Target, adenosylmethionine decarboxylase from Actinomycetes: MTNAESLATEGIDVDDLCSYAVDVWVSDNSILTDEERLLQVLRTAAEKGNAKVLGEASHVFPNGAVTAILLLSASHLSIHTWPEFNLANVDLLAYGRLNGERMMESVEQGLSPTRINVTRMLRAVH

Starting binder: SLEEDFKAQFRIMFKFYVKFFGQLLDKAMKNGEITKEEGAFLFSTMLARSKGRYEYALAQVRTQQ

Predicted structure:
């Protein structure tokens, strides 16, 4: 942890990394329990952000909630859903501000939210 | 309560996320697709984000109750 955090800080230009925490509320929560649709939303977002997908993982929990993760070349894109709250949490780390905005827009379009909240962190998280 | 249910579910989700994100990183490092330094950075960023995500999402749950 400590050595990795130090190396990451020294080896990365923090102005090149953009982190987004996106919260999406939906009126029809059928997508929140649909593992394959959610994976496709993430894949489309990665494509729109010009990111290469290195791997995918997903899981459906007993209550129907879904967690899906795409590992990208230098970043990641993930979603966890809360069907009981009509809510999805999306975490996006993108290389380049324009790519991040494109990915975020794609996720919004794919989820069709009634309410969205976006928190932007334009520097590396230590 | 909704808050207690959220906390329990977040704990379960977080354990899954750490496990599978770690597996994806390990595979990418083993395949030479990312360096160990990149893997460590992505992992530590995920941990920091999860903490901030938890606190923010908990506040939203409290507002909806």
């Amino acid at each position: 942890m400590t050595n990795a955090e130090s190396l990451a800080t020294e080896g990365i230009d923090v102005d090149d990394l953009c982190s987004y925490a996106v919260d999406v509320w939906v009126s029809d929560n059928s997508i929140l329990t649909d593992e394959e649709r959610l994976l496709q939303v993430l894949r489309t977002a990665a494509e729109k952000g010009n990111a290469k997908v290195l791997g995918e993982a997903s899981h459906v929990f007993p209550n129907g909630a879904v967690t899906a993760i795409l590992l990208l070349s230098a970043s990641h894109l993930s979603i966890h859903t809360w069907p009981e709250f009509n809510l999805a949490n999306v975490d996006l780390l993108a290389y380049g501000r324009l790519n991040g905005e494109r990915m975020m827009e794609s996720v919004e379009q794919g989820l069709s939210p009634t309410r969205i909240n976006v928190t932007r962190m334009l520097r590396a998280v230590h | 309560s909704l808050e207690e249910d959220f906390k329990a579910q977040f704990r379960i989700m977080f354990k899954f996320y750490v496990k599978f994100f770690g597996q994806l990183l390990d595979k990418a490092m083993k395949n030479g697709e990312i360096t160990k330094e990149e893997g460590a950075f992505l992992f530590s960023t995920m941990l920091a984000r999860s903490k901030g995500r938890y606190e923010y999402a908990l506040a939203q749950v409290r507002t909806q109750q």

The site is a broad face of the target's β-sheet, crossed by the binder's two helices. Helix 1 covers a largely nonpolar strip that includes target Ala57, Phe61, Ile69, Leu71 and Trp82. Helix 2 lies over more polar ground, including target Ser19, Asp23, Asn89 and Asp91. All structures and binding effects described here are computed estimates that await experimental testing.

## Trial 1: Arg49Ile

Arg49Ile is flagged as a possible neutral change in predicted affinity. Binder Arg49, in helix 2, hydrogen-bonds to target Ser19 and the Tyr20 backbone and forms a salt bridge with Asp91. Isoleucine only rests against Asp91. The arginine's polar bonds therefore seem to bring little net benefit, perhaps because burying its charge is costly. The starting design remains the current lead.

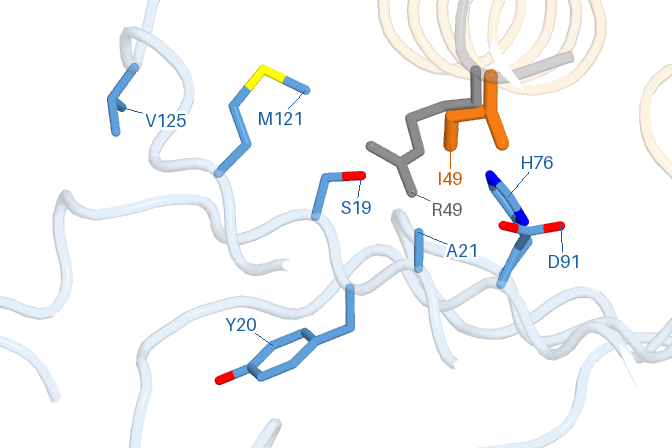
Arg49Ile, with the old side chain in gray, the new one in orange, and target residues including Ser19, Tyr20 and Asp91 in blue. In every panel, a dashed line is a polar contact in that particular model; the description keeps to bonds found in a majority of the models.

## Trial 2: Leu24Tyr

The prediction for Leu24Tyr places it below the current lead. Binder Leu24, in helix 1, sits in a patch formed by target Gly55, Glu56, Ala57, Ile69 and Leu71. The variant cannot be placed reliably on the target, so its contacts are unknown. A long, rigid side chain with a polar tip plausibly fits this patch poorly.

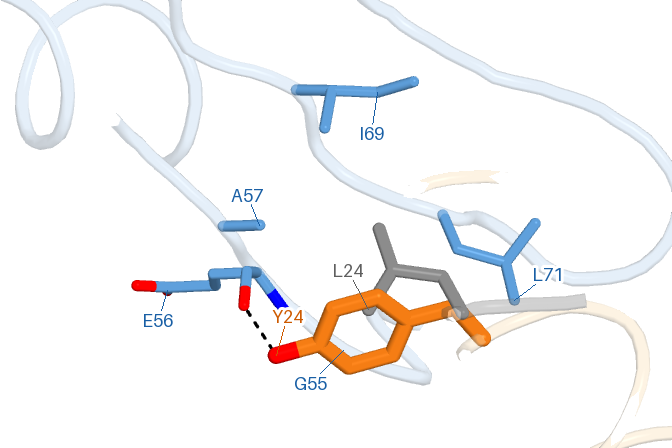
Leu24Tyr beside target Gly55, Glu56, Ala57, Ile69 and Leu71.

## Trial 3: Leu24Ala/Phe41Ala

The Leu24Ala/Phe41Ala mutant is expected to bind less tightly than the current lead. It truncates both the leucine facing target Ile69 and Leu71 and the helix 2 phenylalanine facing target Ile12 and Leu17. No dependable binding geometry emerges. Lost nonpolar surface is a likely cause, although the share of each replacement is unresolved.

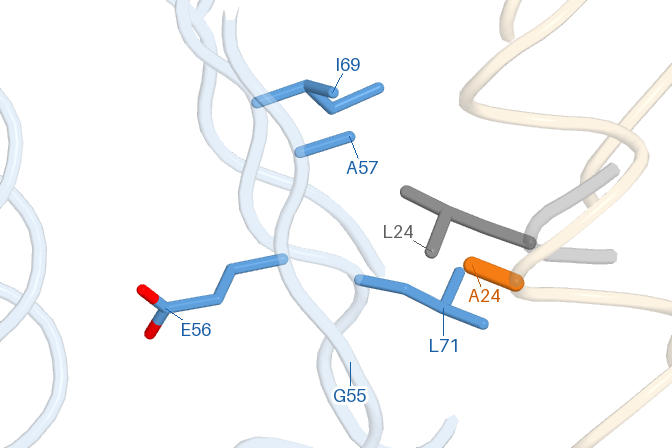
Leu24Ala with the target patch around Ala57, Ile69 and Leu71.

## Trial 4: Phe21Asp

Phe21Asp is flagged for a possible large loss of predicted affinity. Binder Phe21, in helix 1, lies against target Ile69, Leu71 and His76. The aspartate variant has no well-defined bound arrangement. Aspartate removes the ring and would press a charge against nonpolar side chains, a combination that probably accounts for the size of the drop.

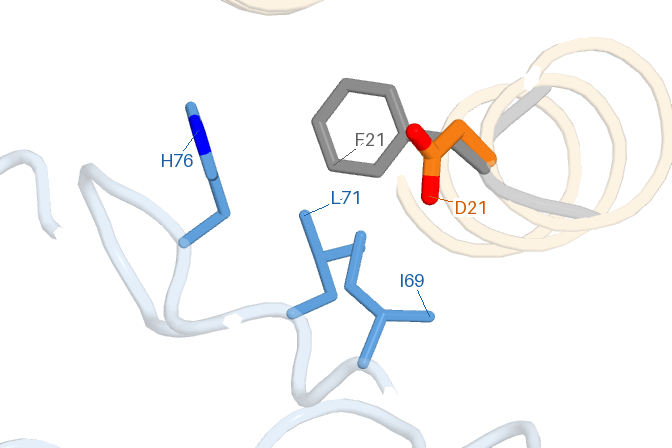
Phe21Asp near target Ile69, Leu71 and His76.

## Trial 5: Ala40Leu

Modelling puts Ala40Leu level with the current lead. Neither alanine nor leucine at this helix 2 position makes a persistent contact with the target. The added nonpolar bulk apparently finds nothing to cover, and the replacement is not kept.

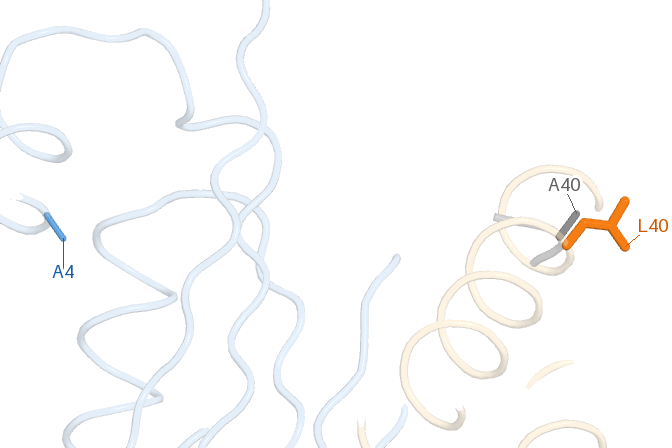
Ala40Leu shown with target Ala4.

## Trial 6: Leu42Trp

The Leu42Trp mutant is predicted to bind about as well as the current lead. Binder Leu42, in helix 2, touches target Ala74 and Ser75. Tryptophan preserves those contacts and also reaches Leu93 and Tyr95. The contacts do not explain why this wider footprint brings no gain, and leucine stays.

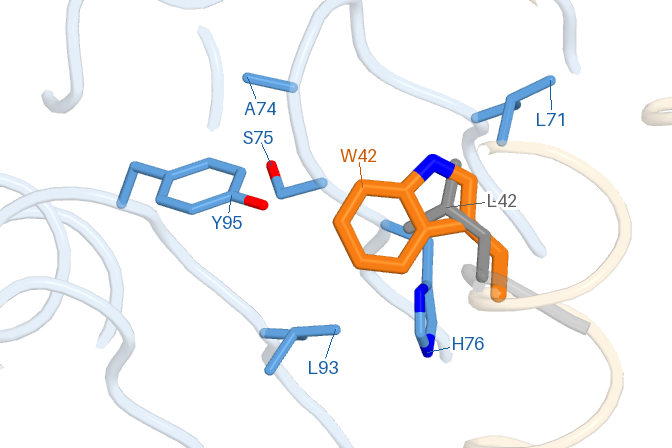
Leu42Trp among target Ala74, Ser75, Leu93 and Tyr95.

## Trial 7: Arg49Gln

Arg49Gln is flagged for a possible gain in predicted affinity. Glutamine gives up the salt bridge to target Asp91 and the bond to the Tyr20 backbone. It still hydrogen-bonds to target Ser19, and adds bonds to His76 and the Leu92 backbone. A shorter, neutral amide that both donates and accepts hydrogen bonds seems to suit this site better than either arginine or isoleucine. The variant becomes the current lead.

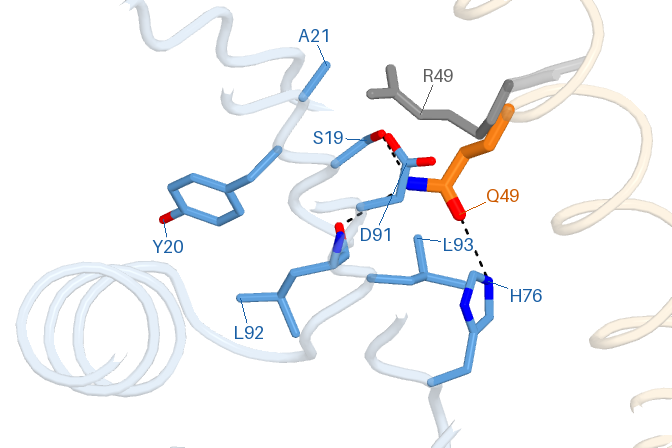
Arg49Gln surrounded by target Ser19, His76, Asp91 and Leu92.

## Trial 8: Phe10Leu/Ala28Val

Computed binding for Phe10Leu/Ala28Val falls below that of the current lead. In helix 1, binder Phe10 only grazes target Trp82, and binder Ala28 lies at the fringe of target Leu54 and Leu71. The variant's placement is uncertain, and such light contacts do not explain the loss. Either replacement might disturb the binder's own fold; valine, for example, favors helices less than alanine does.

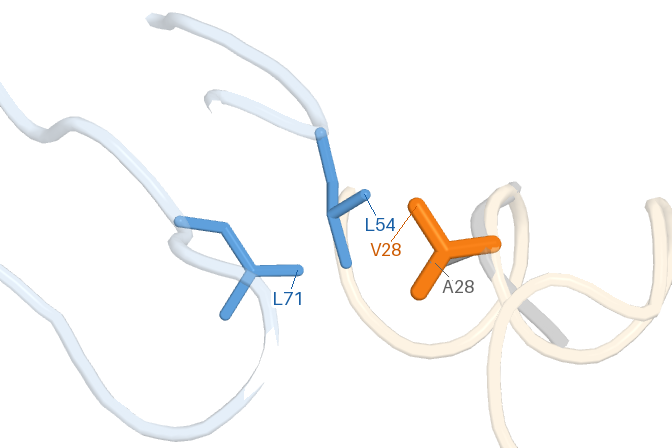
Ala28Val next to target Leu54 and Leu71.

## Trial 9: Leu42Lys

The Leu42Lys mutant is expected to match the current lead in affinity. Leucine's contact with target Ser75 gives way to hydrogen bonds from lysine to the target backbone at Leu72 and Ser73. These bonds may do little more than replace bonds to water, and lysine is not carried forward.

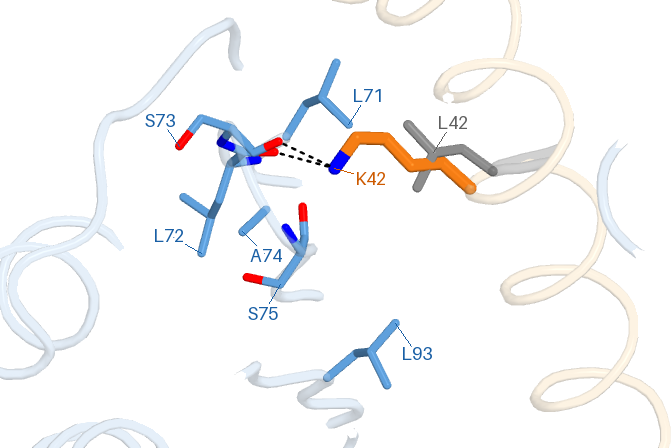
Leu42Lys alongside target Leu72, Ser73 and Ser75.

## Trial 10: Ile34Trp

Ile34Trp is flagged for a possible loss of predicted affinity. Binder Ile34, in the loop between the helices, makes only glancing contact with target Leu54 and Ser73. With tryptophan, the complex cannot be modelled with confidence. The large ring may crowd the turn or the adjacent target surface, but the contacts do not establish a cause.

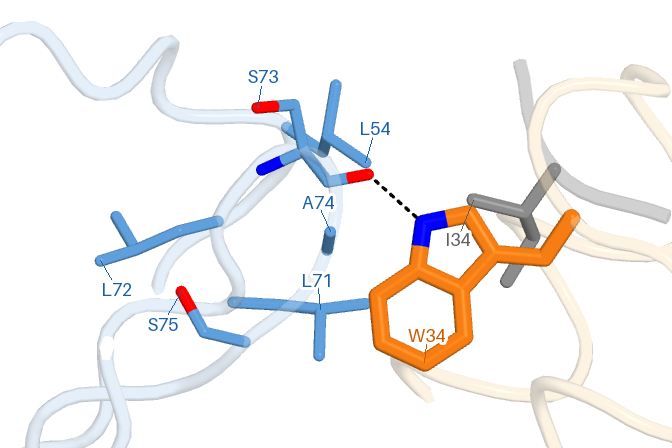
Ile34Trp with target Leu54 and the segment from Leu71 to Ser75.

## Trial 11: Phe10Leu/Arg53Tyr

The calculation ranks Phe10Leu/Arg53Tyr below the current lead. Binder Leu10 settles against target Trp82, which phenylalanine only brushes. In helix 2, binder Arg53 forms salt bridges with target Asp23 and Asp91 and bonds to the Val90 backbone, whereas tyrosine hydrogen-bonds to target Trp82 and Asn89. Leaving the aspartates without a positive partner may be the cost. However, Phe10Leu also appears in the lower-ranked variant of trial 8, and neither replacement is tested alone.

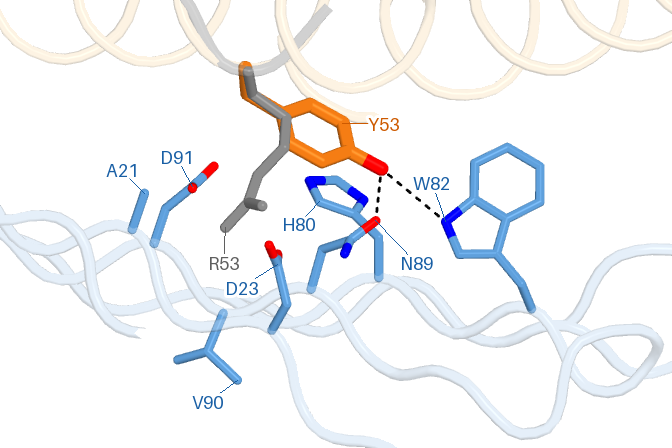
Arg53Tyr amid target Asp23, Trp82, Asn89 and Asp91.

## Trial 12: Tyr56Arg

The Tyr56Arg mutant is predicted to bind far more tightly than the current lead. Binder Tyr56, in helix 2, scarcely reaches target Asp23 and Asn117, while arginine forms a salt bridge with Asp23. Binder Arg53 in turn releases target Asp23 and the Val90 backbone but keeps its bridge to Asp91. A second positive charge probably complements the acidic pair better than one shared arginine.

Helix 1 gains contacts as well, between binder Gln9 and target Asn63 and between binder Met13 and target Ala65 and Trp82. The current lead now carries Arg49Gln/Tyr56Arg.

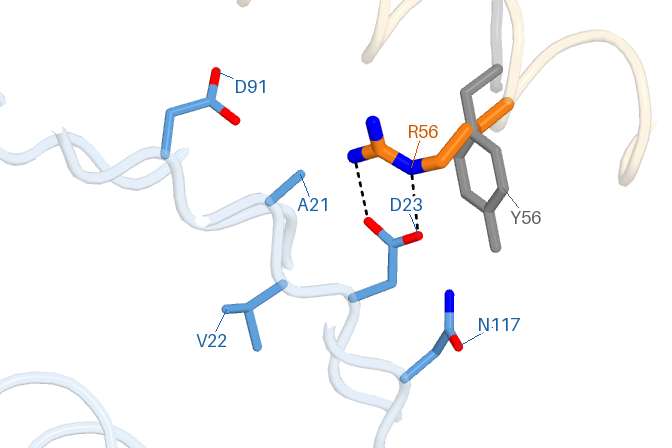
Tyr56Arg near target Ala21, Asp23, Asp91 and Asn117.

## Trial 13: Phe20Leu/Gln60Tyr

Phe20Leu/Gln60Tyr is flagged for a possible rise in predicted affinity. In helix 1, binder Leu20 retains target Ala57 and exchanges His59 for Ser58 and Ile69. Near the end of helix 2, binder Gln60 touches target Trp25, whereas tyrosine hydrogen-bonds to it and nestles among Trp25, Phe85 and Leu87. Binder Arg56 also gains a salt bridge to target Asp91.

An aromatic ring seems well suited to the cluster around Trp25, although the benefit cannot be assigned to either replacement alone. Both join the current lead.

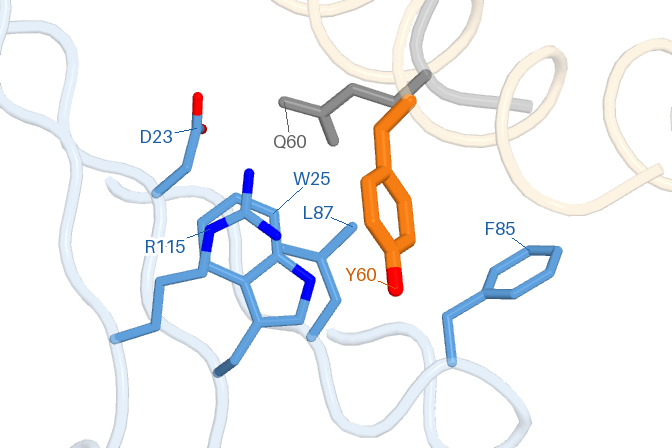
Gln60Tyr beside target Trp25, Phe85 and Leu87.

## Trial 14: Met13Gln

Modelling places Met13Gln on a par with the current lead. Binder Met13, in helix 1, contacts target Phe61, Ala65 and Trp82. Glutamine loses Ala65 but still meets both rings, suggesting that a flexible side chain of similar length is sufficient. Methionine is retained.

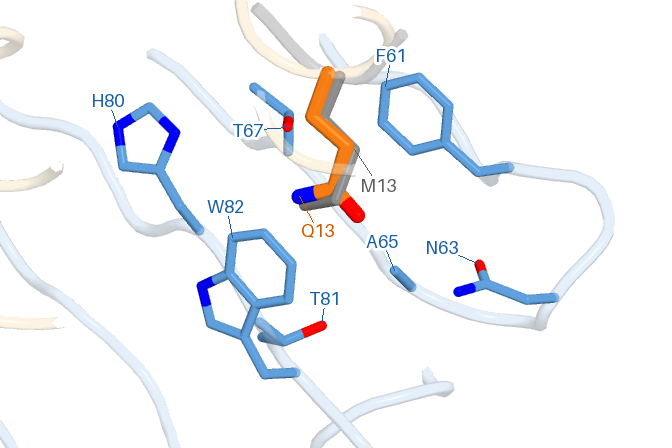
Met13Gln with target Phe61, Ala65 and Trp82.

## Trial 15: Leu25Phe/Arg56Val

The Leu25Phe/Arg56Val mutant is expected to bind far less tightly than the current lead. Binder position 25, in helix 1, touches target Leu71 with either side chain. At position 56, valine loses the salt bridges to target Asp23 and Asp91 and the contact with Ala21, and only skims Asp23. Together with trial 12, this points to the lost arginine as the likely main cause, though a penalty from Phe25 cannot be excluded.

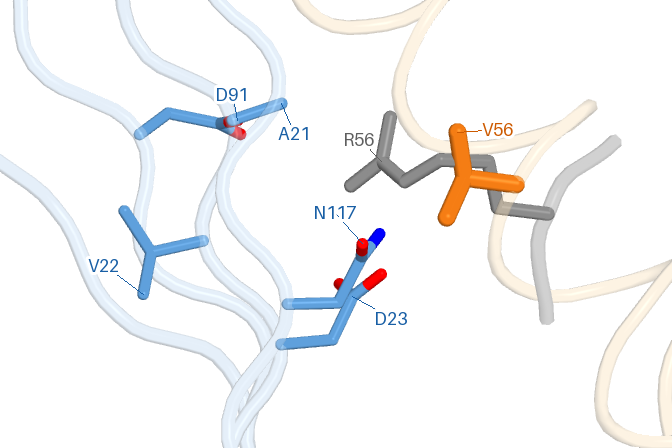
Arg56Val opposite target Ala21, Asp23 and Asp91.

## Trial 16: Ile12Tyr/Leu42Gln

Ile12Tyr/Leu42Gln is flagged as possibly leaving predicted affinity unchanged. In helix 1, binder Tyr12 keeps isoleucine's contact with target Phe61 and adds Pro62. Binder Gln42 hydrogen-bonds to target His76 and the backbone of Leu72 and Ser75, where leucine simply lies against Ala74, Ser75 and His76. Meanwhile, binder Thr45 loses its bond to target His76, binder Arg56 loses its bridge to target Asp91, and binder Glu37 approaches the similarly charged target Glu10. Gains and losses may cancel, and the pair is not kept.

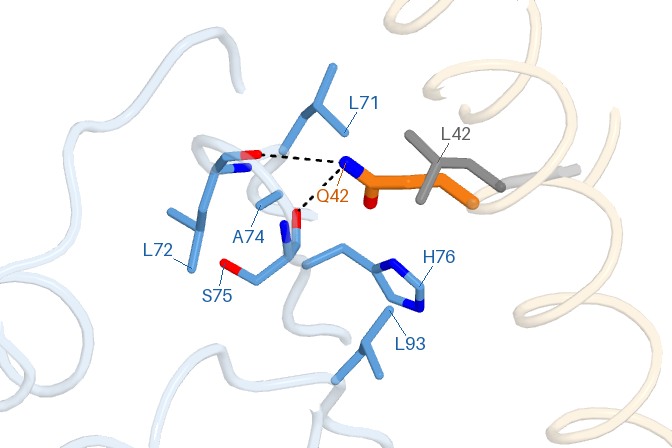
Leu42Gln near target Leu72, Ser75 and His76.

## Trial 17: Gln9Glu/Arg53Met

The prediction for Gln9Glu/Arg53Met is level with that for the current lead. In helix 1, binder Glu9 loses glutamine's contact with target Trp82 and sits near the negative charge of Glu84. Binder Met53 preserves the contacts with target His80 and Asn89 but cannot form the salt bridge to Asp91. The charge at position 53 may be dispensable once binder Arg56 engages both aspartates, a support absent in trial 11. Neither replacement is adopted.

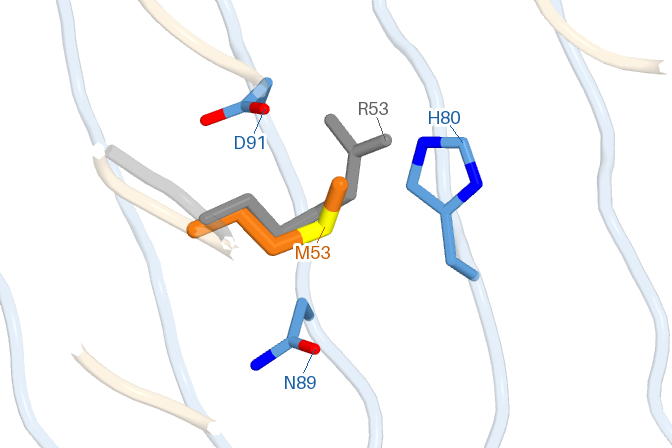
Arg53Met against target His80, Asn89 and Asp91.

## Trial 18: Phe16Asn

The Phe16Asn mutant is predicted to bind much as the current lead does. Both side chains at this helix 1 position contact target His59 and Phe61. The aromatic ring thus appears to add little here, and the current lead is unchanged.

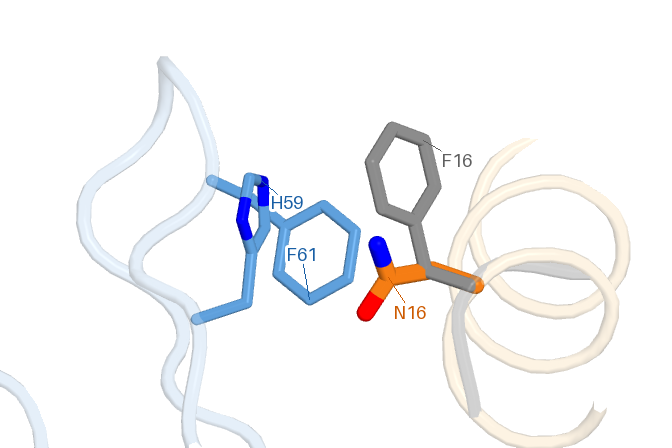
Phe16Asn beside target His59 and Phe61.

## Final design and target preferences

The best design overall carries Phe20Leu/Arg49Gln/Tyr56Arg/Gln60Tyr. Its predicted binding is far better than that of the start, and its interface is modelled with confidence.

Final binder: SLEEDFKAQFRIMFKFYVKLFGQLLDKAMKNGEITKEEGAFLFSTMLAQSKGRYERALAYVRTQQ

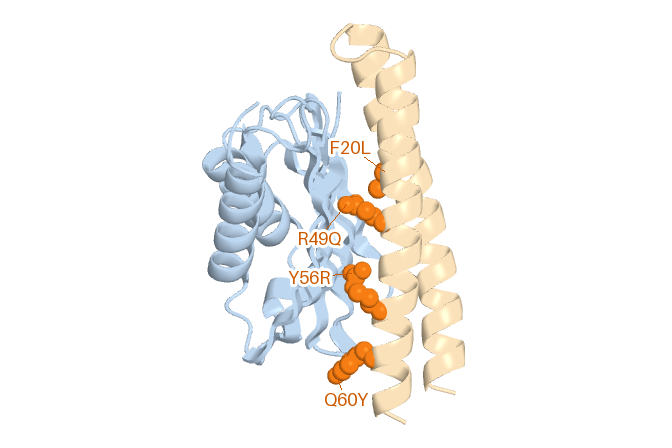
The final complex, with the target in pale blue, the binder in pale orange, and the side chains of Phe20Leu/Arg49Gln/Tyr56Arg/Gln60Tyr as orange spheres.

Along helix 1, the predictions favor nonpolar cover for target Ile69 and Leu71, supplied by binder Phe21 and Leu24. Along helix 2, they favor a neutral amide at position 49, near target Ser19 and the Leu92 backbone, and above all an arginine at 56, facing target Asp23 and Asp91. Binder Tyr60, against target Trp25, Phe85 and Leu87, is favored in combination with binder Leu20.

Binder positions 13, 16, 40 and 42 tolerate the replacements tried, as do 9 and 12 in paired trials, and extra contacts from position 42 bring no predicted gain. Position 53 accepts methionine in a design that has Arg56. The predictions disfavor aspartate at 21, tyrosine at 24, joint truncation of 24 and 41, tryptophan at loop position 34, and both pairs containing Phe10Leu. The largest predicted losses accompany placing a charge on the target's nonpolar strip and removing the arginine at 56 from its acidic pair.